A glutamate on a helix of the target, an acyl-CoA thioester hydrolase from Gammaproteobacteria, gave this site its character: it placed a negative charge right beside a nonpolar patch of proline and valine. A 90-residue minibinder lay across that helix and the neighbouring strands and loops. Every structure and outcome here was computed, and no affinity was measured.

Target sequence: MSAKYFSEQFNPRFNDTDALGHINNTMVPVWFEGARDPVFRWFSPELDTTDWRLILAKIDVSFIDQMYYGKPMEVRTYIGRIGGSSFDVYQELWQNNKCCASGTAVMVHYNYQQQKSVKIPEEVLIQMNQYLHNLKSD

Starting binder: MSLPEALRRRLAELRAEIREGKNPIEKFFALEFYLNFLRLEFTRALRRARAAGEDVSELERIHRRAMREYKRIRAEVVREAEEAQRRRAQ

Folding the sequences together gives this model.
Amino acid sequence: MSAKYFSEQFNPRFNDTDALGHINNTMVPVWFEGARDPVFRWFSPELDTTDWRLILAKIDVSFIDQMYYGKPMEVRTYIGRIGGSSFDVYQELWQNNKCCASGTAVMVHYNYQQQKSVKIPEEVLIQMNQYLHNLKSD
Amino acid sequence: MSLPEALRRRLAELRAEIREGKNPIEKFFALEFYLNFLRLEFTRALRRARAAGEDVSELERIHRRAMREYKRIRAEVVREAEEAQRRRAQ
């Protein structure tokens, strides 16, 4: 059974292209950042900046294949790993049935009052497991 | 150092990391860490001071200014990423 994922679909703008109609990789981090909100809502349902509960520990992006203007794109957002207090938000950028970029943001659940990392809540773990991506691929 | 001074200094350091990014991707990652600081450490420091009964008006002003700067810097970094793409298209 395939993992669930959050989907954000959009069309690239002309400003996102190079001279050959290719989409430059410089916008990929922007699109990934914008697509993380559904995961954040598990911890802060209102996305309340005054009650934020996640440390951002690391971000990376890998560029895999060329992307083109004039065709729609999709960011797929999964969970890549689940630890006791930490987890990975794993994202893929798809166009024309090909994964063209991927990235990981490492998050740590944190308690301000205890000033330390804390367990991921059980109700969130249940949701997370439904989104856990199998990263084996060729 | 006072709490307002410490928070201003940390914000200035984070803004410098954004400016010193070598390309739009590095700048955007640094910007994500700047927002994380505002949402996590700054906000928690503000809430702690308020719970202790301290006058937080200066901290609130610093926070509002920093959020406005975040939005402005984000727009600049995104424009820079778009402009880098446009130059290669020419």
């Amino acid at each position: 059974m395939s993992a669930k994922y959050f989907s954000e679909q959009f069309n690239p703008r002309f400003n996102d292209t190079d001279a050959l109609g290719h989409i430059n990789n410089t916008m990929v981090p922007v699109w990934f950042e914008g697509a993380r909100d559904p995961v954040f809502r598990w911890f802060s349902p209102e996305l309340d900046t005054t009650d934020w509960r996640l440390i951002l520990a690391k971000i990376d992006v890998s560029f895999i294949d060329q992307m083109y203007y004039g065709k729609p794109m999709e960011v797929r957002t999964y969970i890549g790993r689940i630890g006791g207090s930490s987890f990975d938000v794993y994202q893929e950028l798809w166009q024309n049935n090909k994964c063209c970029a991927s990235g990981t943001a490492v998050m740590v659940h944190y308690n301000y009052q205890q000033q330390k990392s804390v367990k991921i809540p059980e109700e969130v773990l249940i949701q997370m497991n439904q989104y856990l991506h199998n990263l084996k691929s060729d | 150092m006072s709490l307002p001074e410490a928070l201003r200094r940390r914000l200035a350091e984070l803004r410098a990391e954004i400016r010193e990014g070598k390309n739009p991707i590095e700048k955007f990652f640094a910007l994500e860490f700047y927002l994380n600081f505002l949402r996590l450490e700054f906000t928690r420091a503000l809430r702690r001071a308020r719970a202790a009964g301290e006058d937080v008006s200066e901290l609130e002003r610093i926070h509002r200014r920093a959020m406005r700067e975040y939005k402005r810097i984000r727009a600049e970094v995104v424009r820079e990423a778009e402009e880098a793409q446009r130059r290669r298209a020419q």

In the starting model, the binder's second helix set I25, F28, F29 and F33 against the target helix and strands, while its third helix reached toward the loops. Binder E32, R47, R74 and E82 formed salt bridges with target R36, D51, E33 and R13, respectively. Each mutant was compared with the parent sequence, meaning the best design up to that point.

Where F28L was made, the binder's predicted affinity fell. In the second helix, F28 had rested against target P29, V30 and E33, whereas the mutant could not be placed reliably. Leucine is also hydrophobic, so the size or flat face of the ring probably mattered.

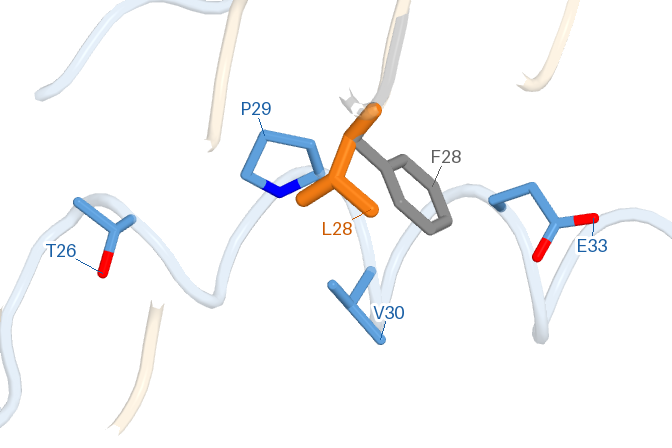
F28L beside target T26, P29, V30 and E33, with the old side chain gray, the new one orange and target residues blue. In every panel, a dashed line is a polar contact in that particular model; the description keeps to bonds found in a majority of the models.

According to the prediction, the E82Y mutant bound far worse than the parent sequence. E82, in the third helix, had paired with target R13 while lying near the like charge of target D16. Tyrosine left the docking uncertain, suggesting that any relief from repulsion did not make up for the lost salt bridge or added bulk.

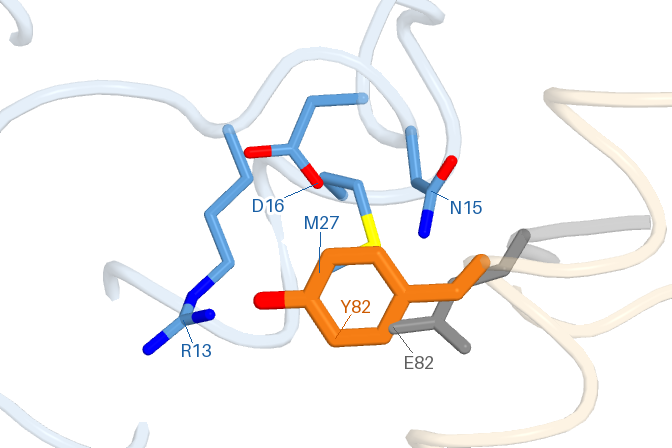
E82Y with target R13, N15, D16 and M27.

R74K was a large loss for predicted binding. R74 had reached from the third helix to target E33, and no dependable arrangement emerged with lysine. Since the charge was retained, arginine's longer reach and forked hydrogen-bonding end may have been what the contact required.

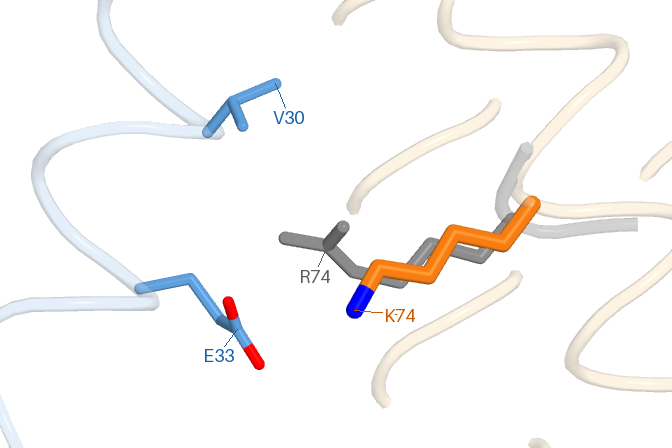
R74K overlaid on the parent's pose, near target V30 and E33.

After E32D, the binder showed a steep drop in computed affinity. E32, in the second helix, had lain against target E33 and bridged to target R36. Aspartate is one carbon shorter and perhaps could not span the gap, although the mutant's placement was too uncertain to confirm this.

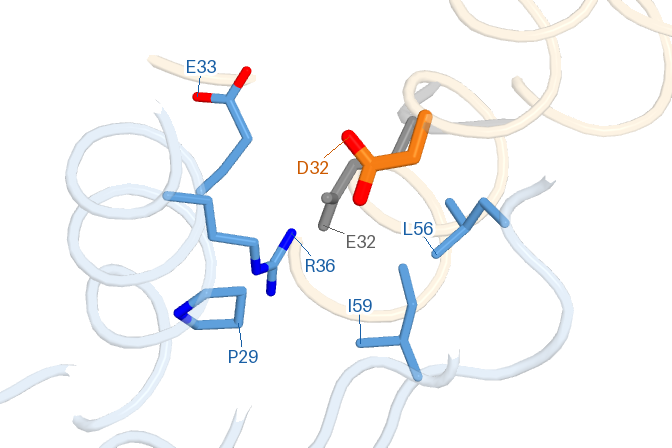
E32D overlaid on the parent's pose, near target E33, R36 and I59.

Another mutation at that position, E32F, brought a sharp decline in predicted binding. The model settled on no convincing complex. Phenylalanine offers packing surface but cannot pair with target R36, and bulk apparently made a poor substitute for charge.

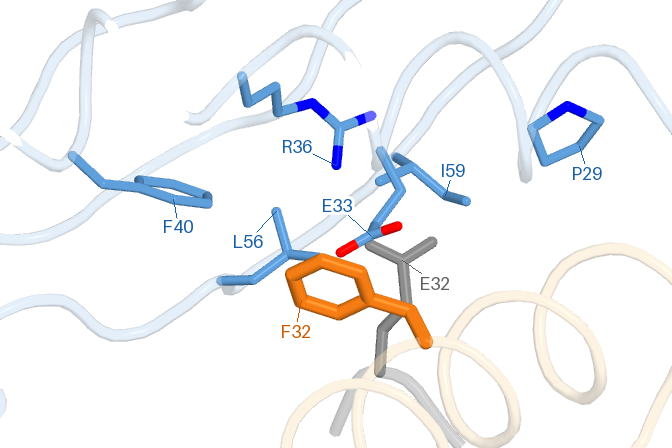
E32F among target E33, R36, F40, L56 and I59.

With R74N in place, modelled affinity fell steeply. Asparagine is short and neutral, so it could not reproduce the salt bridge to target E33, which plausibly explains why the binder's position became ill defined.

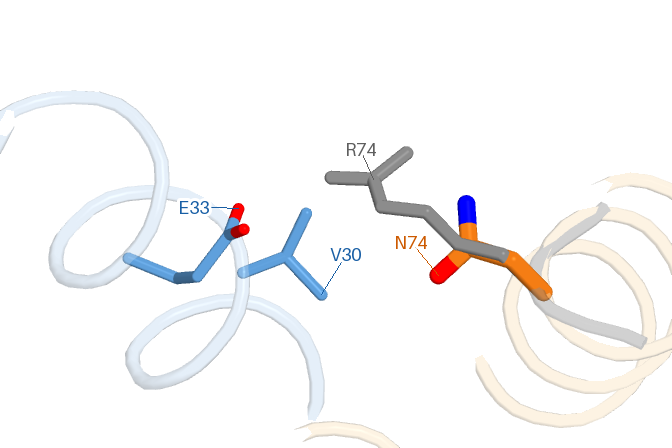
R74N superimposed on the parent's pose, with target V30 and E33.

The double mutant L40R and E82N was predicted to bind far worse than the parent sequence. Binder L40, in the second helix, had touched target I55, and binder E82 had paired with target R13. One mutation put charge at a nonpolar contact and the other removed charge from a salt bridge. Either or both could have accounted for the unreliable docking.

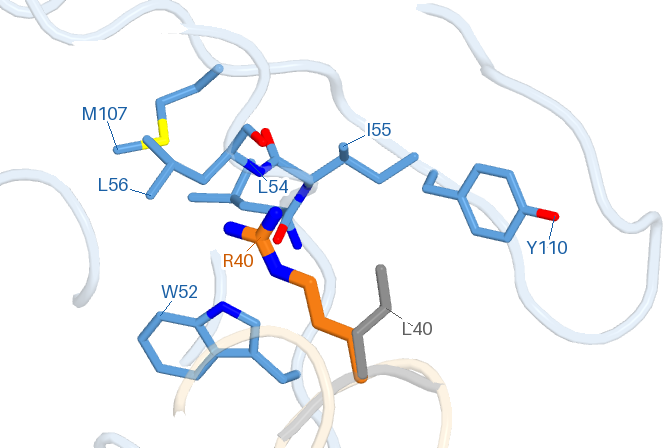
L40R overlaid on the parent's pose, near target W52, L54, I55 and Y110.

E32K was a heavy loss for computed binding. It replaced the acidic partner of target R36 with a positive side chain, presumably turning attraction into repulsion, and no trustworthy complex resulted.

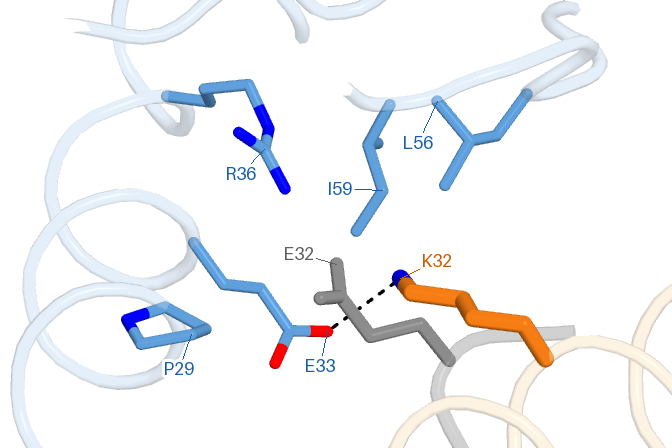
E32K with target P29, E33, R36, L56 and I59.

After R74H, the binder's expected affinity lay far below that of the parent sequence. Histidine is shorter than arginine and mostly uncharged at neutral pH, making it an unlikely partner for target E33. As with lysine and asparagine, the binding mode was unresolved.

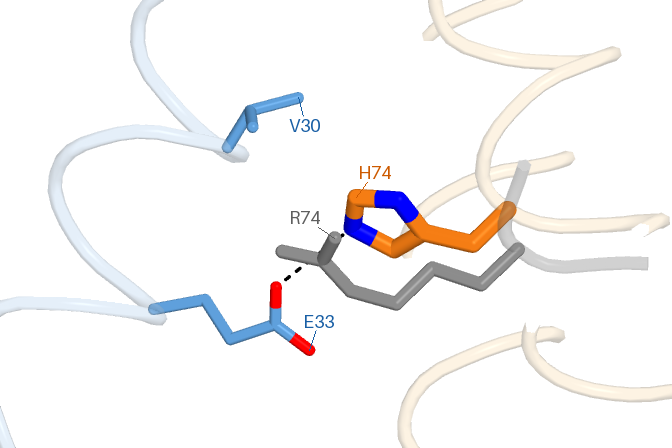
R74H beside target V30 and E33.

The next mutant carried F29G, and the predicted outcome was a decline. Binder F29, in the second helix, had spanned target P29 on the helix and I59 and V61 on a strand. The mutant had no clear placement. Glycine removes that packing surface and also tends to loosen helices, so both effects may have contributed.

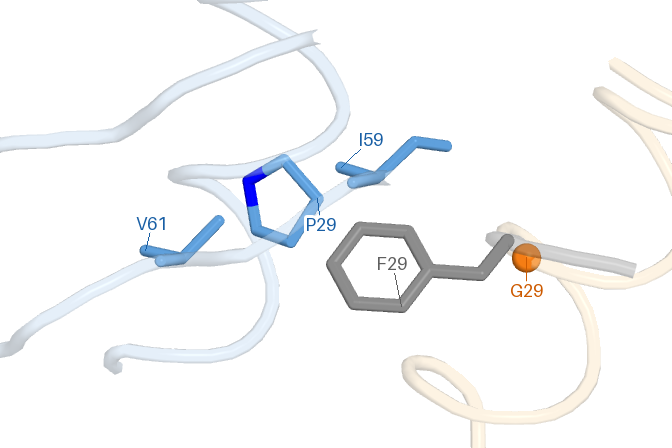
F29G with target P29, I59 and V61.

Where R48E was made, predicted affinity climbed. This second-helix position only grazed target Q115, both before and after, while binder N36 gained a contact with target I55. The contacts did not clearly explain the gain, though an acid might have eased repulsion within this arginine-rich stretch of the binder. The mutant became the parent sequence.

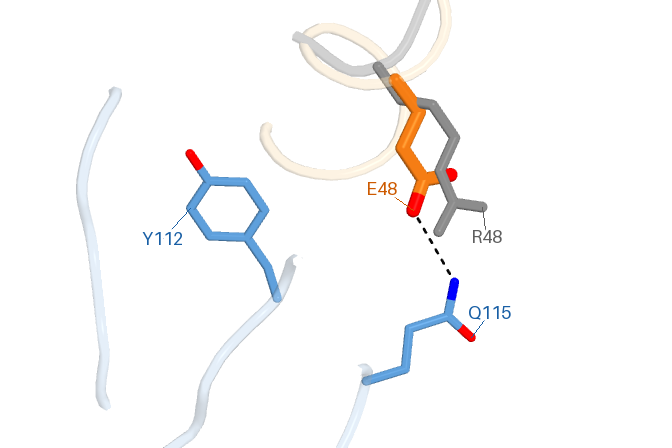
R48E near target Y112 and Q115.

According to the prediction, the L40M mutant bound better than its parent. In that parent, leucine touched target W52, L54 and I55, and methionine kept these while adding target R53, Y110 and Y112. Its longer, flexible, nonpolar chain seemed to fit this partly aromatic surface more fully. Elsewhere, binder I25 and F33 gained contacts, while binder T43 lost a hydrogen bond and A89 a packing contact. L40M was carried forward with R48E.

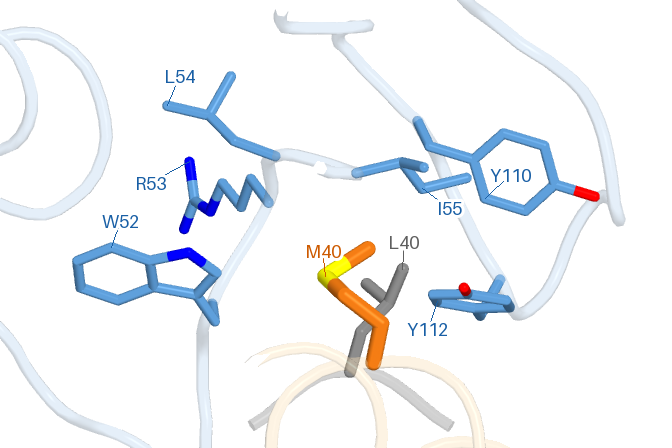
L40M among target W52, R53, L54, I55, Y110 and Y112.

N36L was a large loss for modelled binding. N36, midway along the second helix, had hydrogen-bonded to the backbone of target L54 and L56 and nestled against target I55 and L56. Leucine is similar in size but its side chain cannot form those bonds. Leaving polar backbone groups without a partner may be why this mutant found no reliable fit.

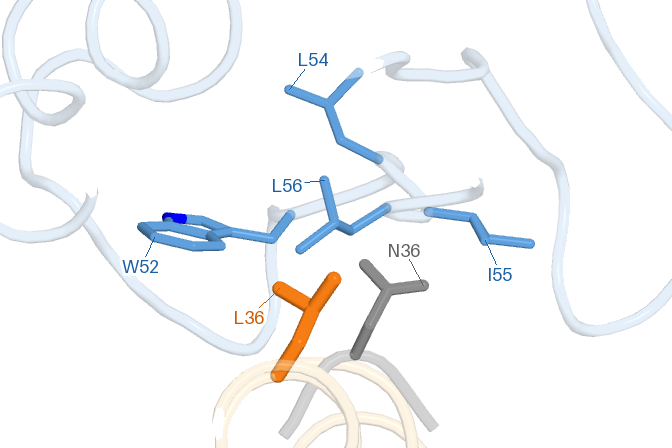
N36L beside target W52, L54, I55 and L56.

After F28I and R44M together, the binder showed a large loss in predicted affinity. Isoleucine touched target T26 and P29 but gave up the ring's contacts with target V30 and E33. Methionine at position 44, further along the second helix, still met target Y112. The binder also shifted, its R39 leaving target T49 and pairing with target E33. The earlier F28L result made the missing ring a likely cause, but these two mutations were not tested separately.

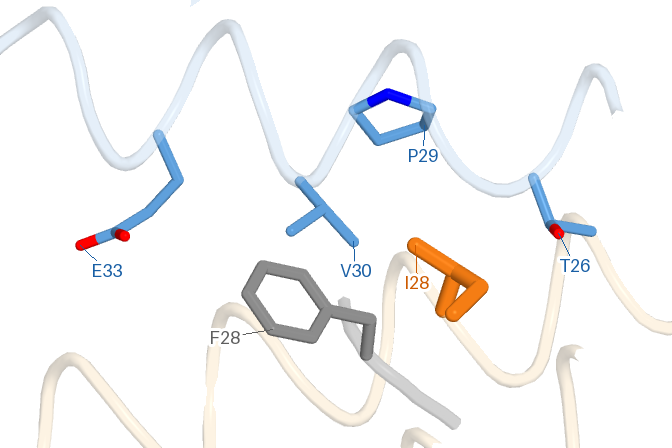
F28I with target T26, P29, V30 and E33.

The mutation R88T left predicted binding essentially unchanged. Near the end of the third helix, R88 had only brushed target D18 and N24. Threonine made no lasting contact, although binder A84 gained a backbone hydrogen bond to target N24. The arginine appeared dispensable, and the parent sequence stayed as it was.

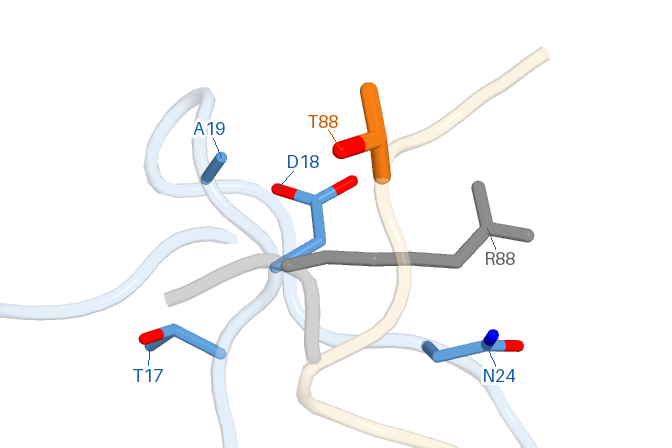
R88T near target T17, D18, A19 and N24.

Where R44Y and R88A were made together, computed affinity rose. Tyrosine kept the packing against target Y112 and added a hydrogen bond to its backbone, while the small alanine settled against target N24. Binder Q85 gained contact with target Y69 and lost its hydrogen bond to the backbone of target N24. A better-anchored ring or a closer approach of the helix end could have helped, so neither mutation could be credited alone. Both were kept.

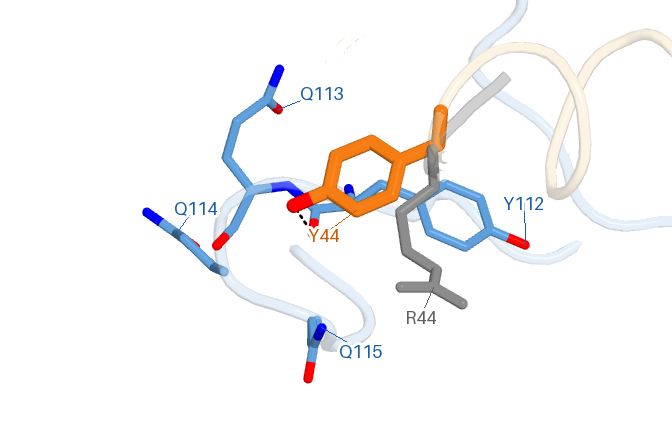
R44Y beside target Y112, Q113, Q114 and Q115.

That mutant, carrying L40M, R44Y, R48E and R88A, was the best overall. Its interface was modelled with confidence, and it was predicted to bind far better than the starting design.

Final binder: MSLPEALRRRLAELRAEIREGKNPIEKFFALEFYLNFLRMEFTYALREARAAGEDVSELERIHRRAMREYKRIRAEVVREAEEAQRRAAQ

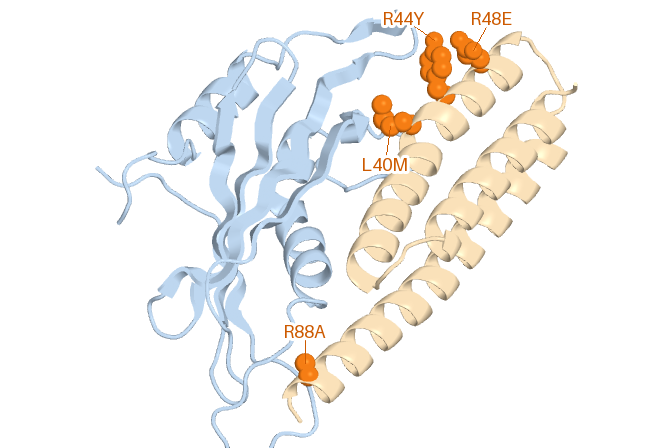
The whole final complex, with the target pale blue, the binder pale orange and side chains that differ from the start as orange spheres.

For this target, the predictions favored a nonpolar centre flanked by closely matched polar contacts. On the binder, that meant phenylalanines at 28 and 29 around target P29, glutamate at 32 for target R36, arginine at 74 for target E33, glutamate at 82 for target R13, and asparagine at 36 for the target's strand backbone. They also favored methionine at 40, glutamate at the peripheral position 48, and, as a pair, tyrosine at 44 with alanine at 88. They disfavored replacing the central rings with smaller side chains, making position 36 nonpolar, or altering the salt bridges at 32, 74 and 82, where even the charge-preserving mutations E32D and R74K fared badly.